The target is a methylase from Propionibacterium.

Target sequence: MADQHPFARHWNHNSHYYPRIAELLDGHRVVLDVGCGEGTLARYLATGDTVPVGERRDGLKQPQPAPESFDDKDLRHEVVGIDADAKVLAPEAPGVHFMLADAQQLPFPDASFDAVVSVGVLHHLNEDLGLVEMRRVLRPGGRLVVIDTARSPVPFGPLEIRDMAANLVLGLGKTRWRPDTLTAEPDLNWTQSRELIEGNLPGAHWWRVPLWRWVAVWDAPAARRA

Starting minibinder sequence: GDDASGRTFAQRFAAALLAVAGDEDDVDGDFDLNDASDEELEELLRYLIEQQPKYAGDLIKQVALKLMIVQVRELLARRARR

Computed backbone of the complex, before any changes:
């Protein structure tokens, strides 16, 4: 009943998509989470942990401890999480390494990661610079997944109404959760967001999803054979 | 007005409203209801009501249709008070 969605107790428009992100990244071992915040997605990808660090802060909230029987062979991914805001950066957790970094100048060599994911972060950046860096650190044959918002047209277009309906329906029976993170309105509308992705990531698949989001998936070209 | 396929404003608007994410990503979602004439709004209202039985098994589309019907009725009522 209450366990239909892994984040039913910590639900928002981003965490709604975390299980889908896990599906999209299946088979990609080493993952970079760009703009990881308190690390909720990163921990979910690594171990399936769904409890946000921020929820436990009202008596000085504590990170959820790893299970005592846990070991490295239970990891779904090894995740490096970066964020520019030291105030939100989570402590270390099993299979996750967090660090302070600027997404527009990532402190990693070329081709370091099997996959890169960014949720709700790209519109905070210079989008072209962010995408150039995410692409650079991705290995040949690797996967980039971006989920973000766009500036909605004024007002009441058909897809905005659909998203209102989706918010009501998908939110039924869920406990809403808001992380303590920086917010900003996106500058790009939906068409501009698609053009940005297609221009920077030739061959990417871009589509709108409910809850005022779009998703982009890009598979980097495989290495050439000599 | 109608497009080259003969679809009305109401048909194009409803198609966008009822599009499935990911499978219909070429659907133009840039309609603004306030740009429609009273006649187009009346046609849209009738069309949305006609569509409701087709989506009995799709709760998001049912709610989207209900929200849109209410909004069209409110806009028509507001225009009628001029």
């Amino acid at each position: 009943m209450a366990d239909q969605h892994p984040f039913a107790r910590h639900w928002n428009h981003n965490s709604h998509y975390y299980p889908r992100i896990a599906e999209l990244l299946d088979g990609h071992r080493v993952v970079l989470d760009v703009g990881c915040g308190e690390g909720t997605l990163a921990r979910y990808l690594a171990t399936g942990d769904t409890v946000p660090v921020g929820e436990r802060r009202d008596g000085l909230k504590q990170p959820q401890p790893a299970p005592e029987s846990f070991d490295d062979k239970d990891l779904r991914h090894e995740v490096v999480g970066i964020d520019a805001d030291a105030k939100v950066l989570a402590p270390e957790a099993p299979g996750v390494h967090f660090m302070l970094a600027d997404a527009q100048q990532l402190p990693f060599p070329d081709a370091s990661f099997d996959a890169v994911v960014s949720v709700g972060v790209l519109h905070h950046l210079n989008e072209d610079l962010g995408l150039v860096e995410m692409r650079r650190v991705l290995r040949p044959g690797g996967r980039l997944v971006v989920i973000d918002t766009a500036r909605s047209p004024v007002p009441f277009g058909p897809l905005e109404i659909r998203d209102m309906a989706a918010n009501l329906v998908l939110g039924l029976g869920k406990t809403r959760w808001r992380p303590d993170t920086l917010t900003a309105e996106p500058d790009l509308n939906w068409t501009q967001s698609r053009e940005l992705i297609e221009g920077n990531l030739p061959g990417a698949h871009w589509w709108r999803v409910p809850l005022w989001r779009w998703v982009a998936v890009w598979d980097a070209p495989a290495a050439r054979r000599a | 007005g109608d497009d080259a396929s003969g679809r009305t404003f109401a048909q194009r608007f409803a198609a966008a409203l009822l599009a499935v994410a990911g499978d219909e990503d070429d659907v133009d979602g840039d309609f603004d209801l306030n740009d429609a004439s009273d006649e187009e709004l009346e046609e849209l209202l009738r069309y949305l009501i006609e569509q409701q039985p087709k989506y009995a098994g799709d709760l998001i589309k049912q709610v989207a249709l209900k929200l849109m019907i209410v909004q069209v009725r409110e806009l028509l009522a507001r225009r009628a008070r001029r």

Every structure and outcome here is a computer prediction of the interface, and none comes from a lab measurement.

## Mutant 1: L17F

Q: Does L17F damage the binder's interface with the target?

A: Yes, predicted binding suffers badly. Leu17, in the binder's first helix, rests against target Pro158 and Ile161. With phenylalanine there, the binder cannot be placed reliably, which suggests the ring is too bulky. Only improvements carry forward, so the starting design remains the template for the next mutant.

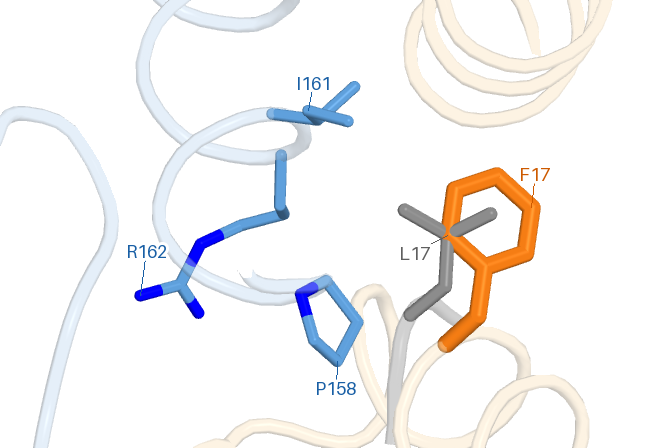
L17F beside target Pro158, Ile161 and Arg162, with the old side chain gray, the new one orange and target residues blue. The close-ups each come from a single predicted structure, whose polar contacts are dashed; some don't hold up in repeat predictions, and the text doesn't count them.

## Mutant 2: L67Y

Q: If we swap in L67Y, does the binder hold on any differently?

A: Yes, it is predicted to lose some hold. Leu67, in the binder's third helix, touches target Met164 and Ala165. Tyrosine keeps these and adds target Ile161, but its larger, polar-tipped ring may suit this nonpolar patch less well.

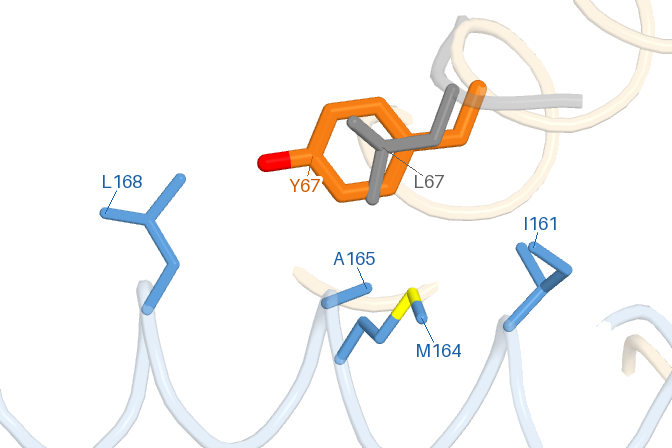
L67Y with target Ile161, Met164, Ala165 and Leu168.

## Mutant 3: L59M

Q: Is complex formation favored or disfavored by L59M?

A: Neither; the prediction is about the same. Leucine and methionine both meet target Val169 from the third helix, and either hydrophobic chain seems adequate. The template keeps Leu59.

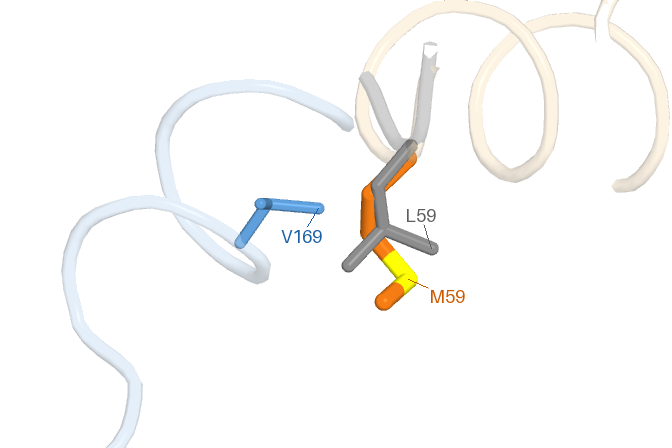
L59M next to target Val169.

## Mutant 4: A16V+Q71Y

Q: Is A16V+Q71Y a weaker or stronger partner for the target?

A: Stronger, by prediction, and it becomes the template. In the third helix, binder Gln71 touches only target Phe156. Tyrosine also reaches target Pro155 and Ile161 and hydrogen bonds to the Phe156 backbone.

In the first helix, binder Val16 keeps alanine's contact with target Pro158 and adds Leu159, while binder Ala21 picks up target Pro210. An aromatic ring among nonpolar neighbors is an appealing explanation, but neither mutation is tested alone.

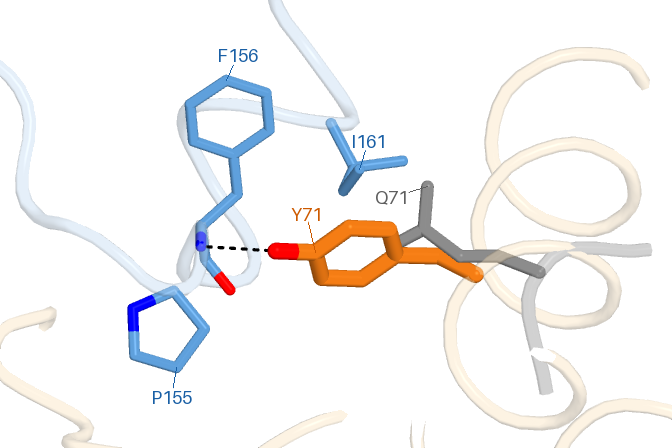
Q71Y with target Pro155, Phe156 and Ile161.

## Mutant 5: F13L+V16A

Q: Would F13L+V16A tighten or loosen the grip?

A: Tighten it, the prediction says, and this is the new template. Binder Leu13 meets target Pro158 from the first helix, just as phenylalanine does. Restoring binder Ala16 gives up target Leu159 but keeps Pro158. Smaller side chains may let the helix settle around the proline, though the contacts alone do not explain the gain.

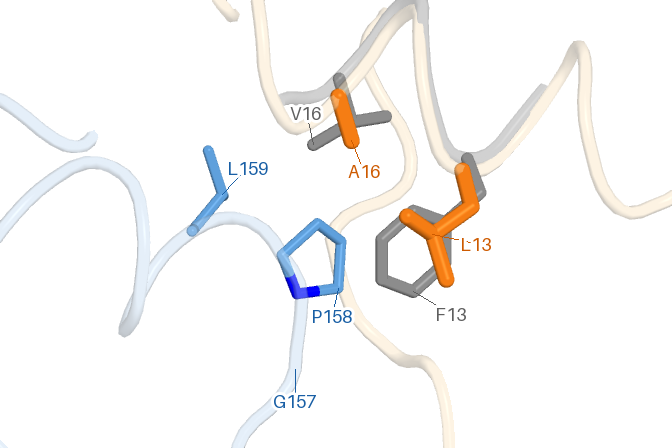
F13L+V16A near target Gly157, Pro158 and Leu159.

## Mutant 6: I60M

Q: Does I60M harm the interface?

A: No, predicted binding benefits, and Met60 joins the template. From the third helix, isoleucine touches target Ala166, Val169 and Leu170. Methionine trades Leu170 for target Arg162 and Ala165, perhaps because its long, unbranched chain lies more easily along the target helix.

Elsewhere, binder Val20 now meets target Pro158, Leu159 and Arg162, while binder Asp30 loses a hydrogen bond to target Thr191.

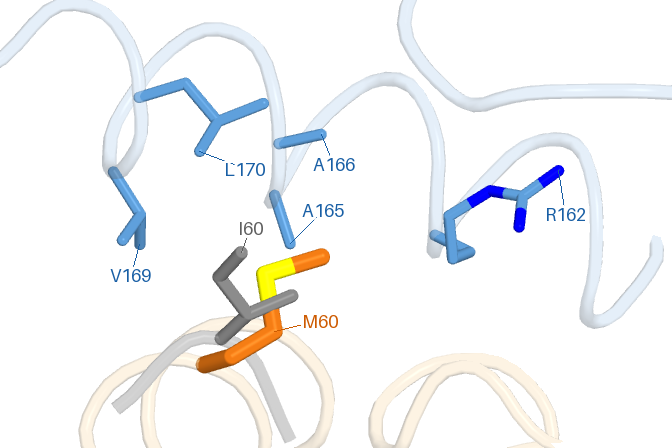
I60M with target Arg162, Ala165, Ala166, Val169 and Leu170.

## Mutant 7: L59I+L75E

Q: With L59I+L75E swapped in, does the binder's hold change?

A: Yes, the modelled hold is far weaker, so the template keeps both third-helix leucines. Binder Ile59 still touches target Val169. Binder Leu75 only grazes target Pro155, and glutamate finds no lasting partner. Such small contact changes do not explain the drop; isoleucine's branching or the new charge may disturb the helix.

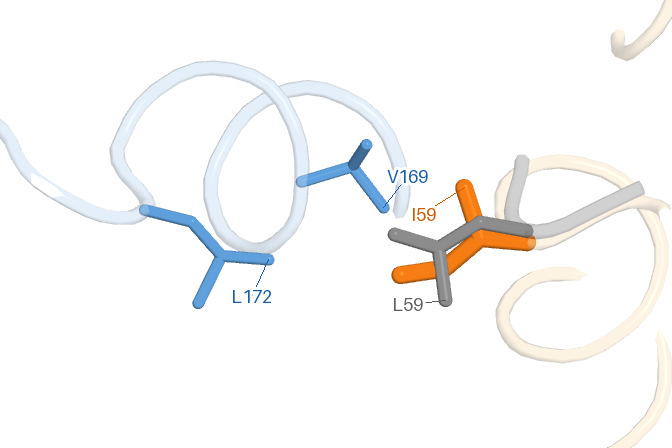
L59I near target Val169 and Leu172.

## Mutant 8: V20I+L33Q

Q: Does V20I+L33Q favor or disfavor the complex?

A: It strongly disfavors it in the prediction, which yields no trustworthy arrangement. The template's first-helix Val20 nestles against target Pro158, Leu159 and Arg162, and its loop residue Leu33 touches target Pro155. Isoleucine may crowd the former site, or polar glutamine may be a poor match for the latter.

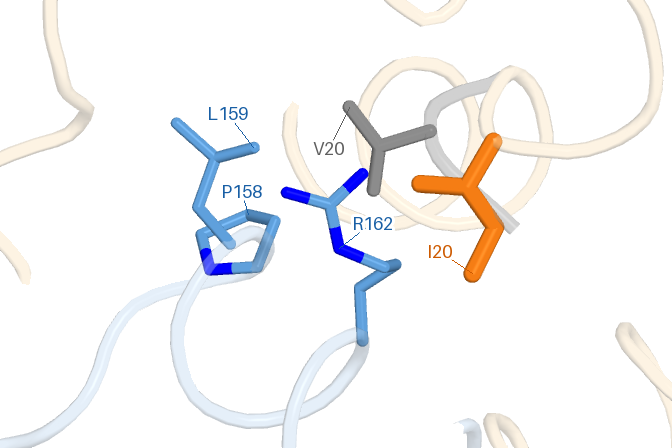
V20I overlaid on the template's pose, with target Pro158, Leu159 and Arg162.

## Mutant 9: A16Y+M60G

Q: Does A16Y+M60G make a weaker or stronger partner?

A: A much weaker one, as computed, with no dependable placement. Tyrosine puts a large ring where the binder's small Ala16 faces target Pro158. Glycine removes the side chain that spans target Arg162, Ala165, Ala166 and Val169, and it tends to destabilize helices. Either could be responsible.

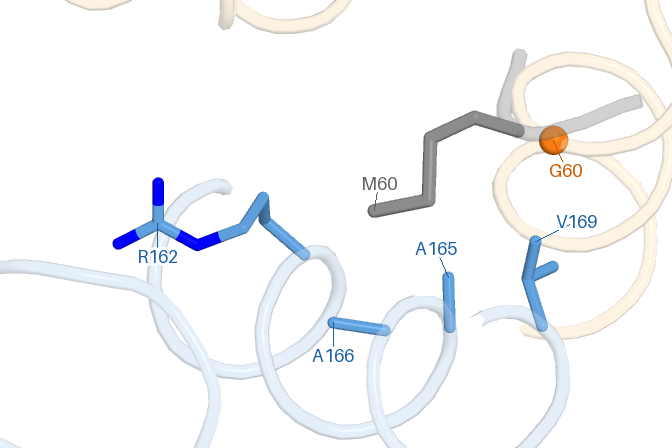
M60G overlaid on the template's pose, with target Arg162, Ala165, Ala166 and Val169.

## Mutant 10: L33F+M68E

Q: Would L33F+M68E tighten or loosen the grip?

A: Loosen it greatly, according to the prediction. Binder Phe33 still meets target Pro155, and third-helix Glu68 meets target Ile161 as methionine does, but binder Leu13 loses target Pro158. A charge pressed against isoleucine is a plausible cost, although the larger loop residue may contribute.

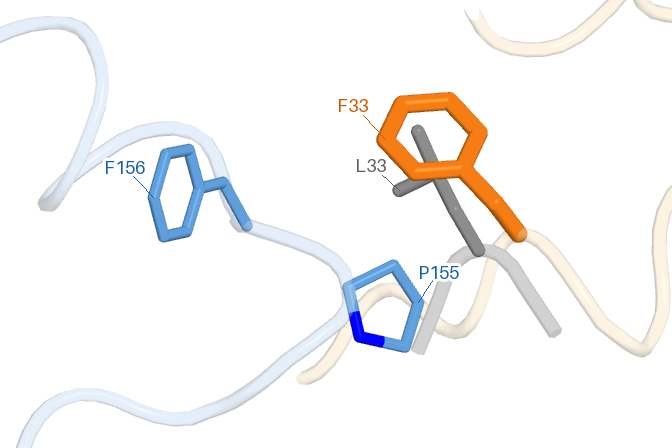
L33F beside target Pro155 and Phe156.

## Mutant 11: L17F+L67F

Q: Does L17F+L67F damage the interface?

A: Yes, predicted binding suffers severely, and the binder's position becomes uncertain. In the template, Leu17 touches target Pro158 and Ile161, while Leu67 lies against target Met164, Ala165 and Leu168. L17F alone is very costly in the starting design and may be enough here, so we learn little about L67F.

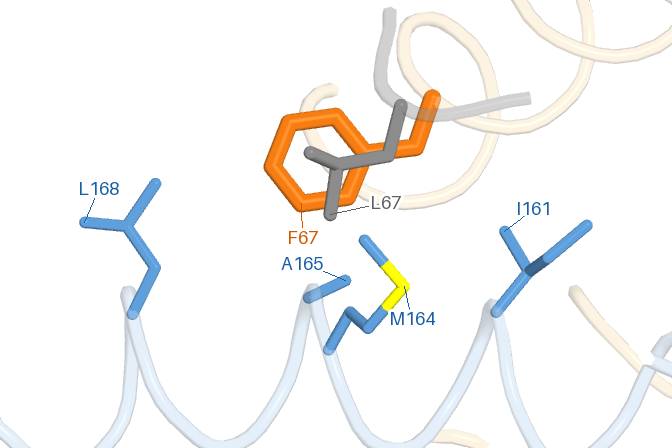
L67F with target Ile161, Met164, Ala165 and Leu168.

## Mutant 12: A16V+L17I

Q: If we swap in A16V+L17I, is the hold any different?

A: Yes, the binder is predicted to lose much of it. Both positions still touch target Pro158, but binder Ile17 lacks leucine's contact with target Ile161. Isoleucine branches closer to the backbone, which may cost it that reach. Binder Val16 also appears in an earlier improvement, so suspicion leans toward L17I without proof.

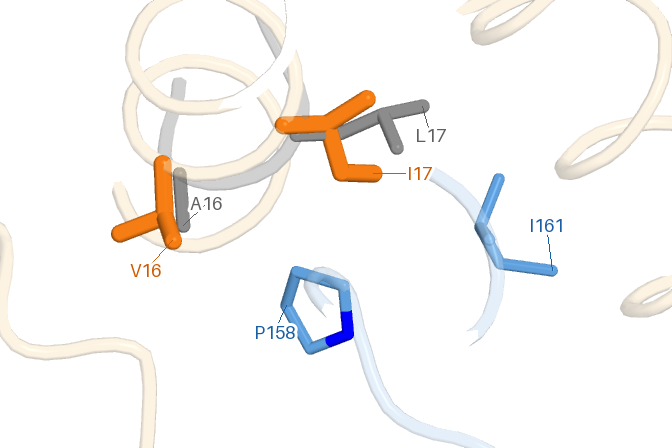
A16V+L17I with target Pro158 and Ile161.

## Mutant 13: L17I+V20I

Q: Is complex formation favored or disfavored by L17I+V20I?

A: Heavily disfavored, with no reliable complex predicted. Binder Leu17 and Val20 share target Pro158, with the leucine also reaching target Ile161 and the valine target Leu159 and Arg162. Both mutations stay hydrophobic, which suggests that shape matters here as well as greasiness.

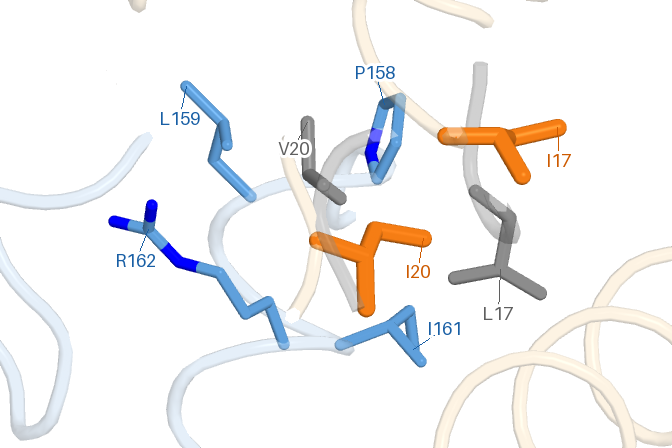
L17I+V20I near target Pro158, Leu159, Ile161 and Arg162.

## Mutant 14: M68L

Q: Is the M68L mutant a weaker or stronger partner?

A: Far weaker, the prediction indicates, and it finds no convincing seat on the target. Binder Met68 touches target Ile161. Leucine is also nonpolar, but shorter and branched, so the site may need methionine's slim, flexible reach. That reading also fits the mutant carrying M68E.

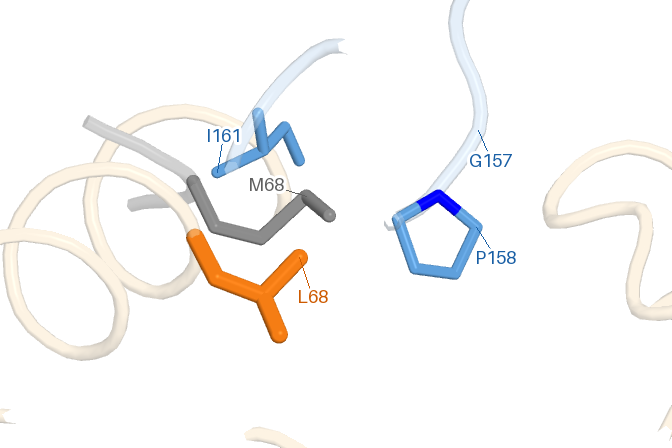
M68L with target Gly157, Pro158 and Ile161.

## Mutant 15: N34M+M60Q

Q: Would N34M+M60Q tighten or loosen the grip?

A: Loosen it sharply, as modelled. Binder loop position 34 touches target Pro155 either way. Binder Gln60 keeps target Ala166 and Val169 but drops Arg162 and Ala165, and binder Val20 loses its target contacts.

Binder Glu24 gains a salt bridge to target Arg162 and a contact with Arg208, evidently without compensating. Glutamine may be too polar to replace methionine, though N34M could share the blame.

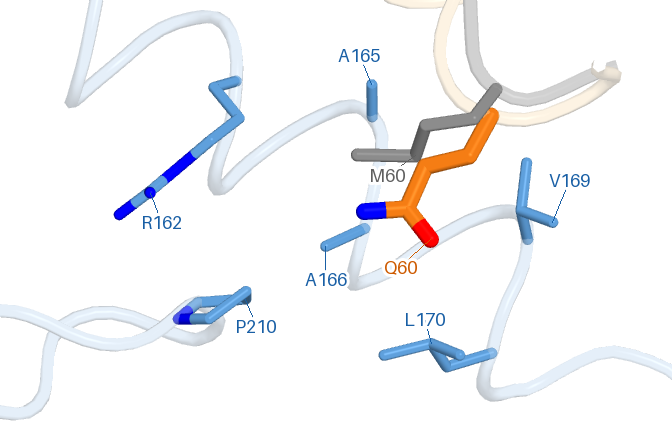
M60Q with target Arg162, Ala165, Ala166, Val169, Leu170 and Pro210.

## Mutant 16: L13G

Q: Does L13G hurt the interface?

A: Yes, binding is expected to suffer. Glycine only brushes target Pro158, and the binder shifts. Its Val20 leaves target Pro158 and Leu159, and its Leu33 leaves target Pro155, while its Met60 gains target Leu170 and its Met68 gains Pro158. The leucine seems to help keep the rest of the interface aligned.

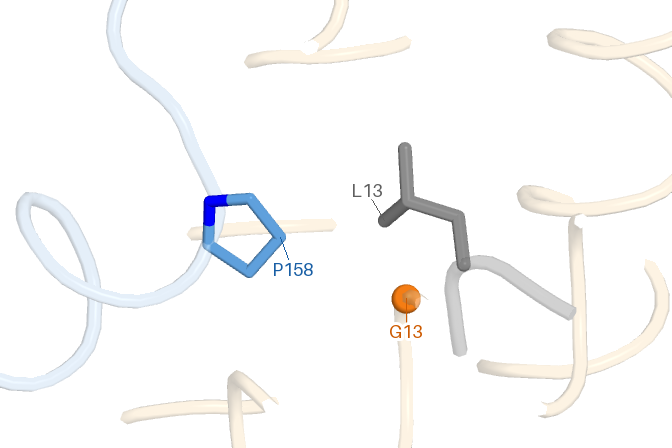
L13G next to target Pro158.

## Mutant 17: A16L+Y71R

Q: Does the binder hold on differently with A16L+Y71R?

A: Yes, its computed hold is much poorer. Binder Leu16 still touches target Pro158. Binder Arg71 keeps target Phe156 but loses Pro155, Ile161 and the backbone hydrogen bond. Binder Leu33 and Asn34 also leave target Pro155, and binder Met60 leaves target Arg162.

New contacts do not make up for this: a backbone hydrogen bond from binder Val20 to target Arg162, binder Asp25 against target Trp207, and a salt bridge from binder Asp28 to target Arg194. Both the lost ring and the added bulk at position 16 may matter.

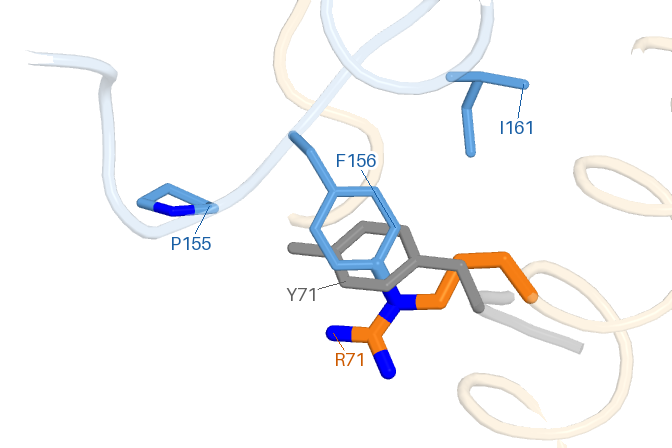
Y71R with target Pro155, Phe156 and Ile161.

## Mutant 18: L17P+L33F

Q: Is the complex favored or disfavored by L17P+L33F?

A: Strongly disfavored, and the prediction settles on no clear arrangement. Proline removes the leucine that meets target Pro158 and Ile161, and probably distorts the binder's first helix. The effect of replacing binder Leu33, beside target Pro155, stays unclear because L33F never appears alone.

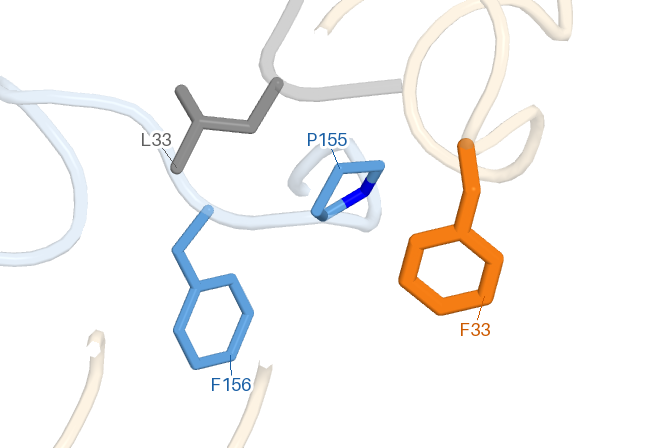
L33F overlaid on the template's pose, with target Pro155 and Phe156.

## The resulting design

The best design is mutant 6, which carries F13L+I60M+Q71Y and is predicted to bind far better than the start, with a confidently modelled interface.

Final sequence: GDDASGRTFAQRLAAALLAVAGDEDDVDGDFDLNDASDEELEELLRYLIEQQPKYAGDLMKQVALKLMIVYVRELLARRARR

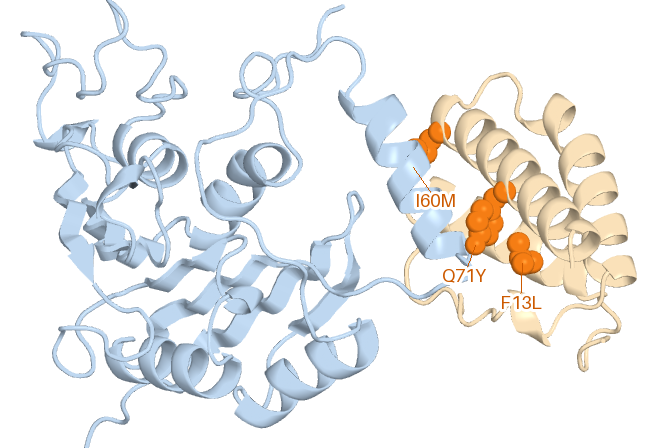
The final complex, with the target pale blue, the binder pale orange and the F13L+I60M+Q71Y side chains as orange spheres.

## What this target wants

The predictions favor a closely fitted, mostly hydrophobic surface over the target's Pro155 to Val169 stretch. Around target Pro158, they favor modest side chains on the binder's first helix: Leu13, Ala16, Val20 and especially Leu17, which also reaches target Ile161. From the binder's loop, Phe31 touches the same proline, while Leu33 and Asn34 meet target Pro155.

On the binder's third helix, they favor flexible methionines at 60 and 68 and leucine at 67. Binder Tyr71 supplies an aromatic ring and a hydrogen bond to the target's Phe156 backbone. Binder Val63 and Leu59 cover target Val169, with methionine tolerated at 59.

The predictions argue against phenylalanine at binder position 17, tyrosine at 67, glycine at 13 and leucine at 68. Paired mutations also caution, less directly, against isoleucine at 17 or 20 and against polar or charged replacements at 33, 60, 68 and 71. In these models, new salt bridges at the edge do not rescue a mutant that loses its central nonpolar fit.